# Mutating a minibinder against a Johnsonvirus tail assembly chaperone

The target was a tail assembly chaperone from Johnsonvirus, possibly a single domain of it. The site comprised one face of a helix, neighbouring strands and their adjoining loops.

Target sequence: MSEQAAKTNYFLVTGKVIFTVNILPVPENPQIEEIELNSLVNQNASVLSRKSISNAQLALQQHFAKRVGDDAPVSINDVVITNIVSLGLMTEEEFNDADDLAHLEKEPAKPNLSVVQNEPTEPTE

Starting minibinder, 63 residues: GYAINRIAEDEDGIINILMRWKVPKDISEEDLEQVYDIFDREVRFWRDRGFEVDGVLEIRYVN

At the start, binder W21, V23, D31, Q34 and V35 lay against the target loop spanning N22 to V26. Binder F45, W46, R49 and F51 covered the target helix around L58 and the strand at D78 and V79. All structures were predicted, and the binding outcomes were computed from them rather than measured. Mutations always refer to the binder.

## Round 1

The mutations were D to E at position 31 and E to D at position 42, both in the binder's helix. D31 had rested against target P25, while E42 had only grazed target S75 and I76.

Computed binding went up, and both mutations were kept. E31 still met target P25, D42 hydrogen-bonded to target S75, and binder Q34 gained a hydrogen bond to the backbone of target V26. The shorter aspartate may have placed its carboxylate better for the serine hydroxyl, although neither mutation was tested alone.

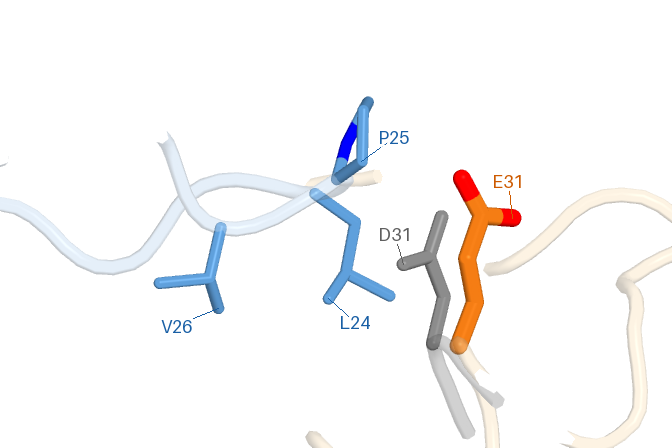
D to E at position 31 is shown near target L24, P25 and V26, with the old side chain gray, the new one orange and target residues blue. These views use one predicted model apiece and draw its polar contacts as dashes; a bond that most other predictions lack is treated as absent in the text.

## Round 2

This round combined I to M at position 27, I to Y at position 38 and D to A at position 42. Loop residue I27 had brushed target L24, helix residue I38 had lightly touched target N22, V26 and S75, and D42 had hydrogen-bonded to that serine.

The combination was predicted to impair binding severely and was discarded. No reliable pose emerged. Alanine cannot form the side-chain hydrogen bond, and the bulky tyrosine may have crowded the interface.

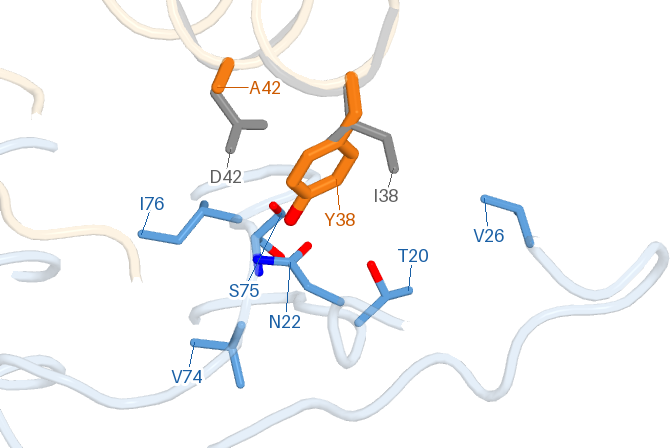
I to Y at position 38 and D to A at position 42 are overlaid on the earlier pose near target N22, V26 and S75.

## Round 3

I to Y at position 15 accompanied R to S at position 41. I15, on the second strand, had contacted target L58, and helix residue R41 had skimmed target T20, S75 and N77.

Computed binding fell sharply, leaving the best design so far unchanged. The variant could not be placed with confidence. A large, polar-tipped ring may have fitted poorly against the leucine, but losing the arginine could also have mattered.

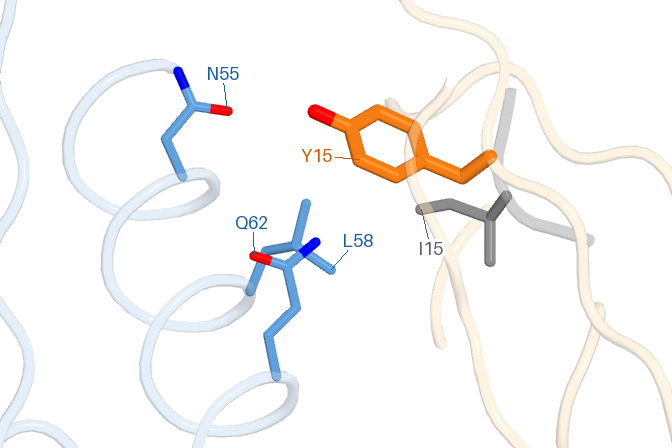
I to Y at position 15 is shown with target N55, L58 and Q62.

## Round 4

The helix received Q to D at position 34 and R to I at position 49. Q34 had packed against target V26 and bonded to its backbone. R49 had hydrogen-bonded to target Q57 and the S54 backbone, and formed a salt bridge with target D78.

A large drop in computed binding ruled out the pair, and the pose was uncertain. Isoleucine lacks arginine's charge and side-chain donors, and aspartate lacks glutamine's reach and amide, so lost polar contacts were a plausible cause.

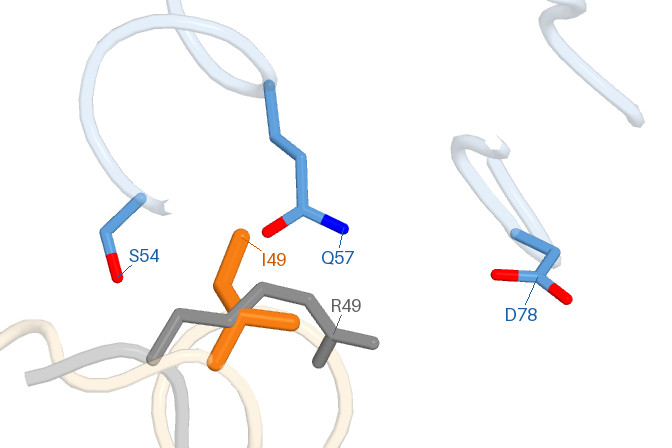
R to I at position 49 is shown with target S54, Q57 and D78.

## Round 5

The mutations were N to G at position 5, Q to E at position 34 and F to H at position 51. N5, on the first strand, had hydrogen-bonded to the target V74 backbone, and Q34 to that of target V26. Loop residue F51 had leaned on target S54 and L58.

Computed binding went far down, with no dependable pose, and the set was dropped. Glycine may have loosened the strand, glutamate removed a hydrogen-bond donor, and histidine offered a less hydrophobic ring. These effects could not be separated.

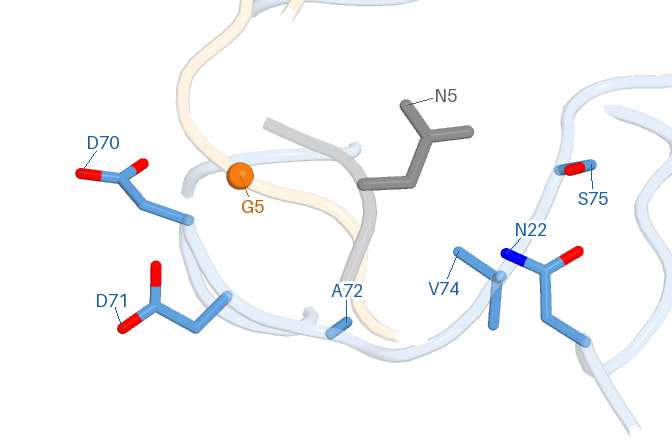
N to G at position 5 is overlaid on the earlier pose near target A72, V74 and S75.

## Round 6

N to I at position 5 was paired with D to Q at position 42. The old residues had hydrogen-bonded to the target's V74 backbone and S75, respectively.

The pair was predicted to impair binding greatly and was not kept. The model found no convincing placement. Disturbing hydrogen bonds to adjacent residues of the target strand may have been too costly.

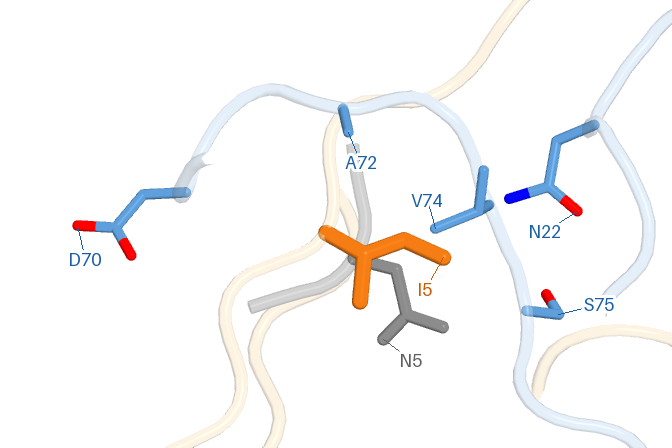
N to I at position 5 is shown with target N22, A72, V74 and S75.

## Round 7

This round introduced W to S at position 21 and F to V at position 51. W21, on the second strand, had covered target N22, I23 and L24, while F51 had met target S54 and L58.

Computed binding dropped steeply, and the variant was set aside without a trustworthy pose. Replacing both aromatic rings with small side chains probably removed packing against the target's loop and helix at once.

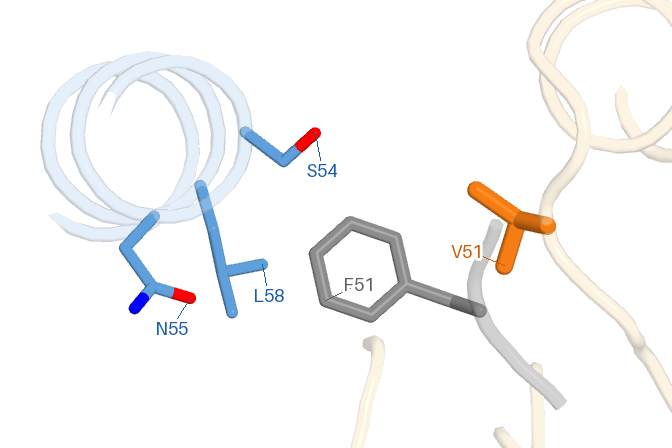
F to V at position 51 is shown with target S54, N55 and L58.

## Round 8

W to Q at position 21 came with E to V at position 31. W21 had spanned target N22 to L24, and E31 had touched target P25.

Computed binding went down, so the round 1 design remained the best design so far. Q21 retained only target L24, while V31 reached target L24 and P25. Binder Y2 exchanged target P73 for L24, binder I38 packed against target N22, and binder R41 hydrogen-bonded to target S75. These gains apparently did not replace tryptophan's broad coverage of the loop.

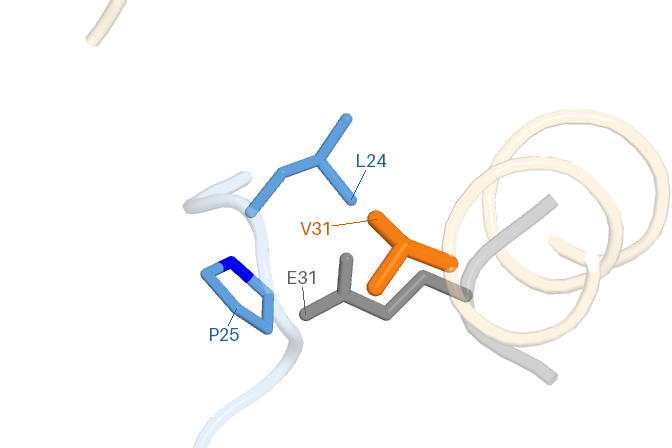
E to V at position 31 is shown with target L24 and P25.

## Round 9

The mutations were A to G at position 3, E to Q at position 9 and V to A at position 35. On the first strand, A3 had contacted target N22 and E9 target L58. Helix residue V35 had sat against target L24.

Together they were predicted to improve binding, and all were carried forward. The G3 backbone hydrogen-bonded with target N22, including a main-chain pairing, and binder Y2 gained contact with target I23. Q9 stayed on target L58, whereas A35 scarcely reached target L24. Smaller side chains may have let the strand approach the target loop more closely.

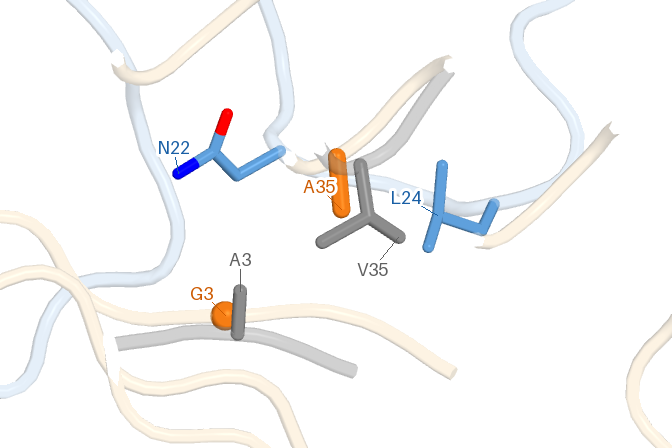
A to G at position 3 and V to A at position 35 are shown with target N22 and L24.

## Round 10

I to V at position 4 was combined with Y to R at position 36. Strand residue I4 had rested on target D71, and helix residue Y36 had made no consistent target contact.

Computed binding rose, making this the best design so far. V4 still touched target D71, and R36 found no steady partner on the target. The contacts did not explain the gain.

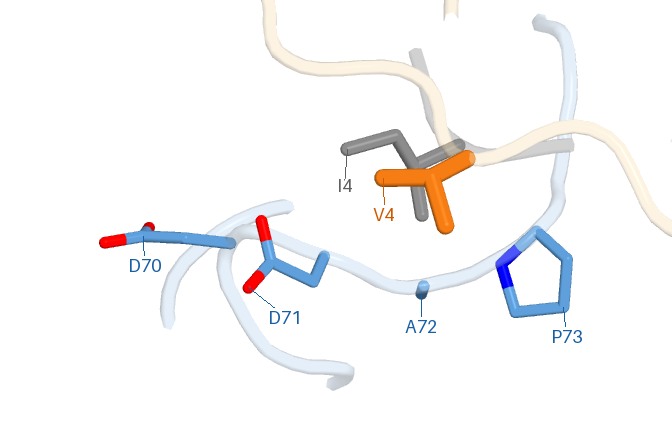
I to V at position 4 is shown with target D70, D71, A72 and P73.

## Round 11

This round tested E to Q at position 33, in the helix, and R to V at position 60, on the third strand. Neither old residue had consistently touched the target.

Computed binding was essentially unchanged, and the mutations were not adopted. The new residues also lacked steady target contacts, which probably explained the tolerance.

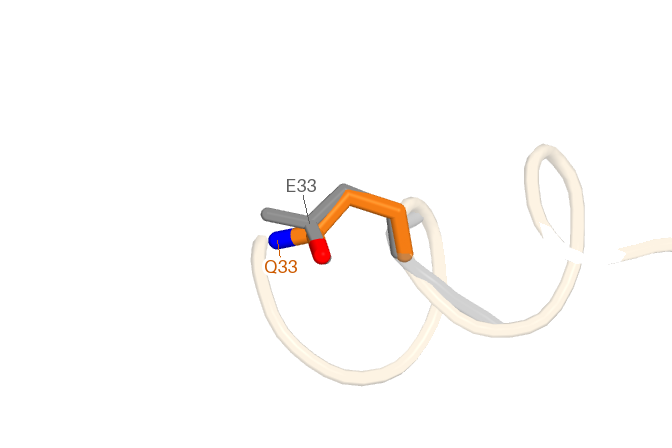
E to Q at position 33 is shown, with no target residue near enough to draw.

## Round 12

M to E at position 19 accompanied E to Q at position 33. M19, on the second strand, had grazed target N22 and S75, while E33 had no regular target partner.

The pair was predicted to impair binding and was rejected. E19 brushed only target S75. Binder Y2 lost contact with target V21, and binder N5 lost its hydrogen bond to the target V74 backbone. Because Q33 had been tolerated in round 11, the likelier cause was the charge introduced at position 19, where burial could carry a desolvation cost.

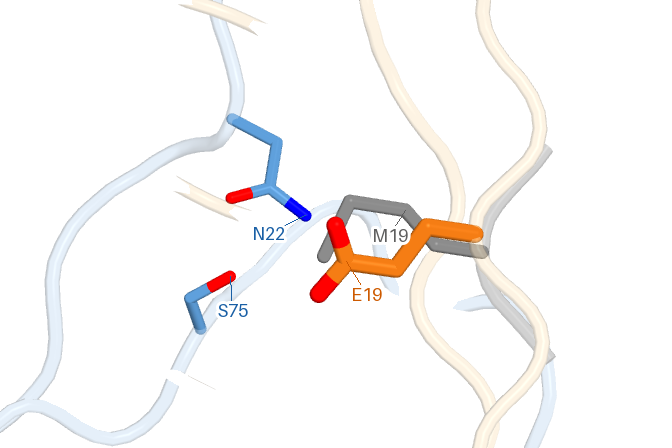
M to E at position 19 is shown with target N22 and S75.

## Round 13

The strands received I to V at position 7 and I to F at position 15. These isoleucines had packed against Q61 and L58 of the target helix, respectively.

Computed binding went down markedly, and neither was kept. Both new residues retained their partners, but binder Q9 lost target L58, and binder N5 lost its hydrogen bonds to target V74 and S75. As suspected for tyrosine in round 3, a ring at position 15 may have been too bulky, though V7 could have contributed.

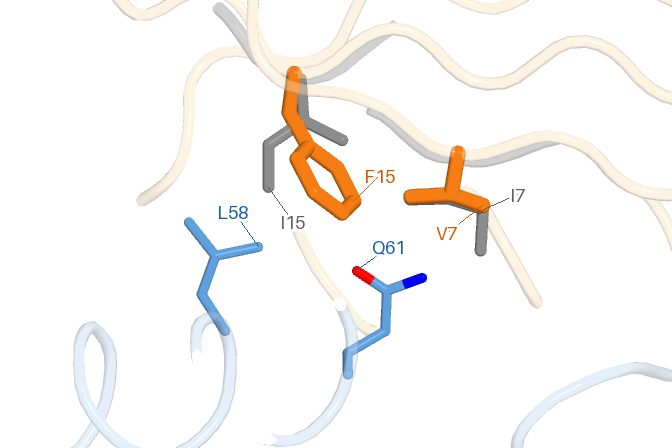
I to F at position 15 and I to V at position 7 are shown with target L58 and Q61.

## Round 14

The mutations were N to L at position 5, I to V at position 15 and F to L at position 45. N5 had hydrogen-bonded with target A72, V74 and S75. I15 had contacted target L58, and helix residue F45 target D78 and V79.

Computed binding held about level, and the round 10 design was retained. L5 packed against target I76, L45 met target I76 and D78, and V15 only skimmed target L58. Binder D42 gained a hydrogen bond to the target I76 backbone, while binder W46 and R49 added packing against target V79 and Q57, respectively. The new contacts may have offset those lost.

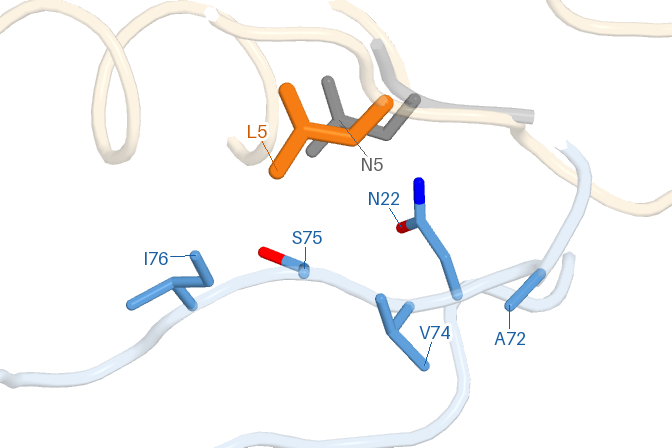
N to L at position 5 is shown with target A72, V74, S75 and I76.

## Round 15

E to R at position 31 was paired with R to L at position 41. E31 had lain against target P25, and R41 had loosely touched target T20, S75, I76 and N77.

These mutations were predicted to impair binding heavily and were discarded, with the pose unresolved. Both variants lacking R41 fared poorly, suggesting that its charge or polarity suited this region, but the charge reversal at position 31 was another possible cause.

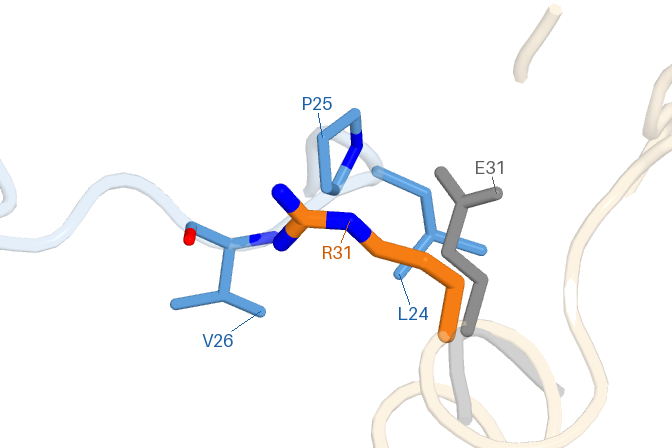
E to R at position 31 is overlaid on the earlier pose near target L24, P25 and V26.

## Round 16

This round combined N to L at position 5, I to K at position 27 and I to T at position 38. N5 had bonded with target A72, V74 and S75. I27 had made glancing contact with target L24, and I38 with target N22, V26 and S75.

Computed binding fell far below that of the best design so far, and the variant, which lacked a credible pose, was dropped. L5 had been tolerated in round 14, albeit with different companions, so replacing the isoleucines with polar residues may have disrupted hydrophobic packing near the target loop.

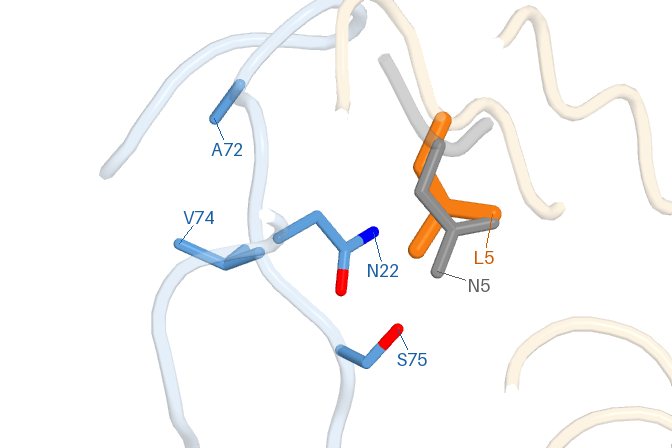
N to L at position 5 is overlaid on the earlier pose near target N22, A72, V74 and S75.

## What the predictions favored

The best design overall came from round 10 and carried the mutations of rounds 1, 9 and 10. Its computed binding was far above that of the start, and its interface was confidently predicted.

Final sequence: GYGVNRIAQDEDGIINILMRWKVPKDISEEELEQARDIFDRDVRFWRDRGFEVDGVLEIRYVN

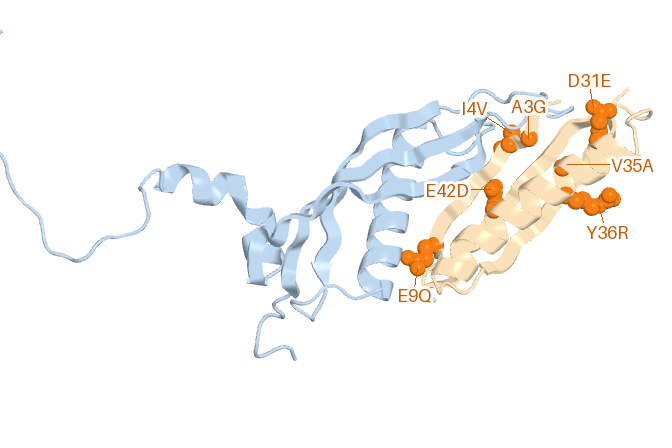
The final complex is shown with the target pale blue, the binder pale orange and side chains that differ from the start as orange spheres.

The predictions favored a first strand running close to the target, with binder G1, G3 and N5 pairing backbone to backbone with target L24, N22 and A72. Alongside, binder Y2 packed against target V21, I23 and P73, and binder R6 formed a salt bridge with target D71. Position 5 could also take leucine in one combination.

At the target loop, the favored residues were a broad aromatic at binder position 21 and an amide at 34. The target strand was matched by a short acid at 42, facing target S75, and a hydrophobic residue at 45. The target helix was covered by aliphatic residues at 7 and 15 and aromatics at 46 and 51, while arginine at 49 linked target S54, Q57 and D78.

The predictions argued against rings at binder position 15, acids at 19 or 34, shrinking W21 or F51, and replacing I27, I38, R41, D42 or R49. Because every round changed several residues, these preferences remained inferences from combinations.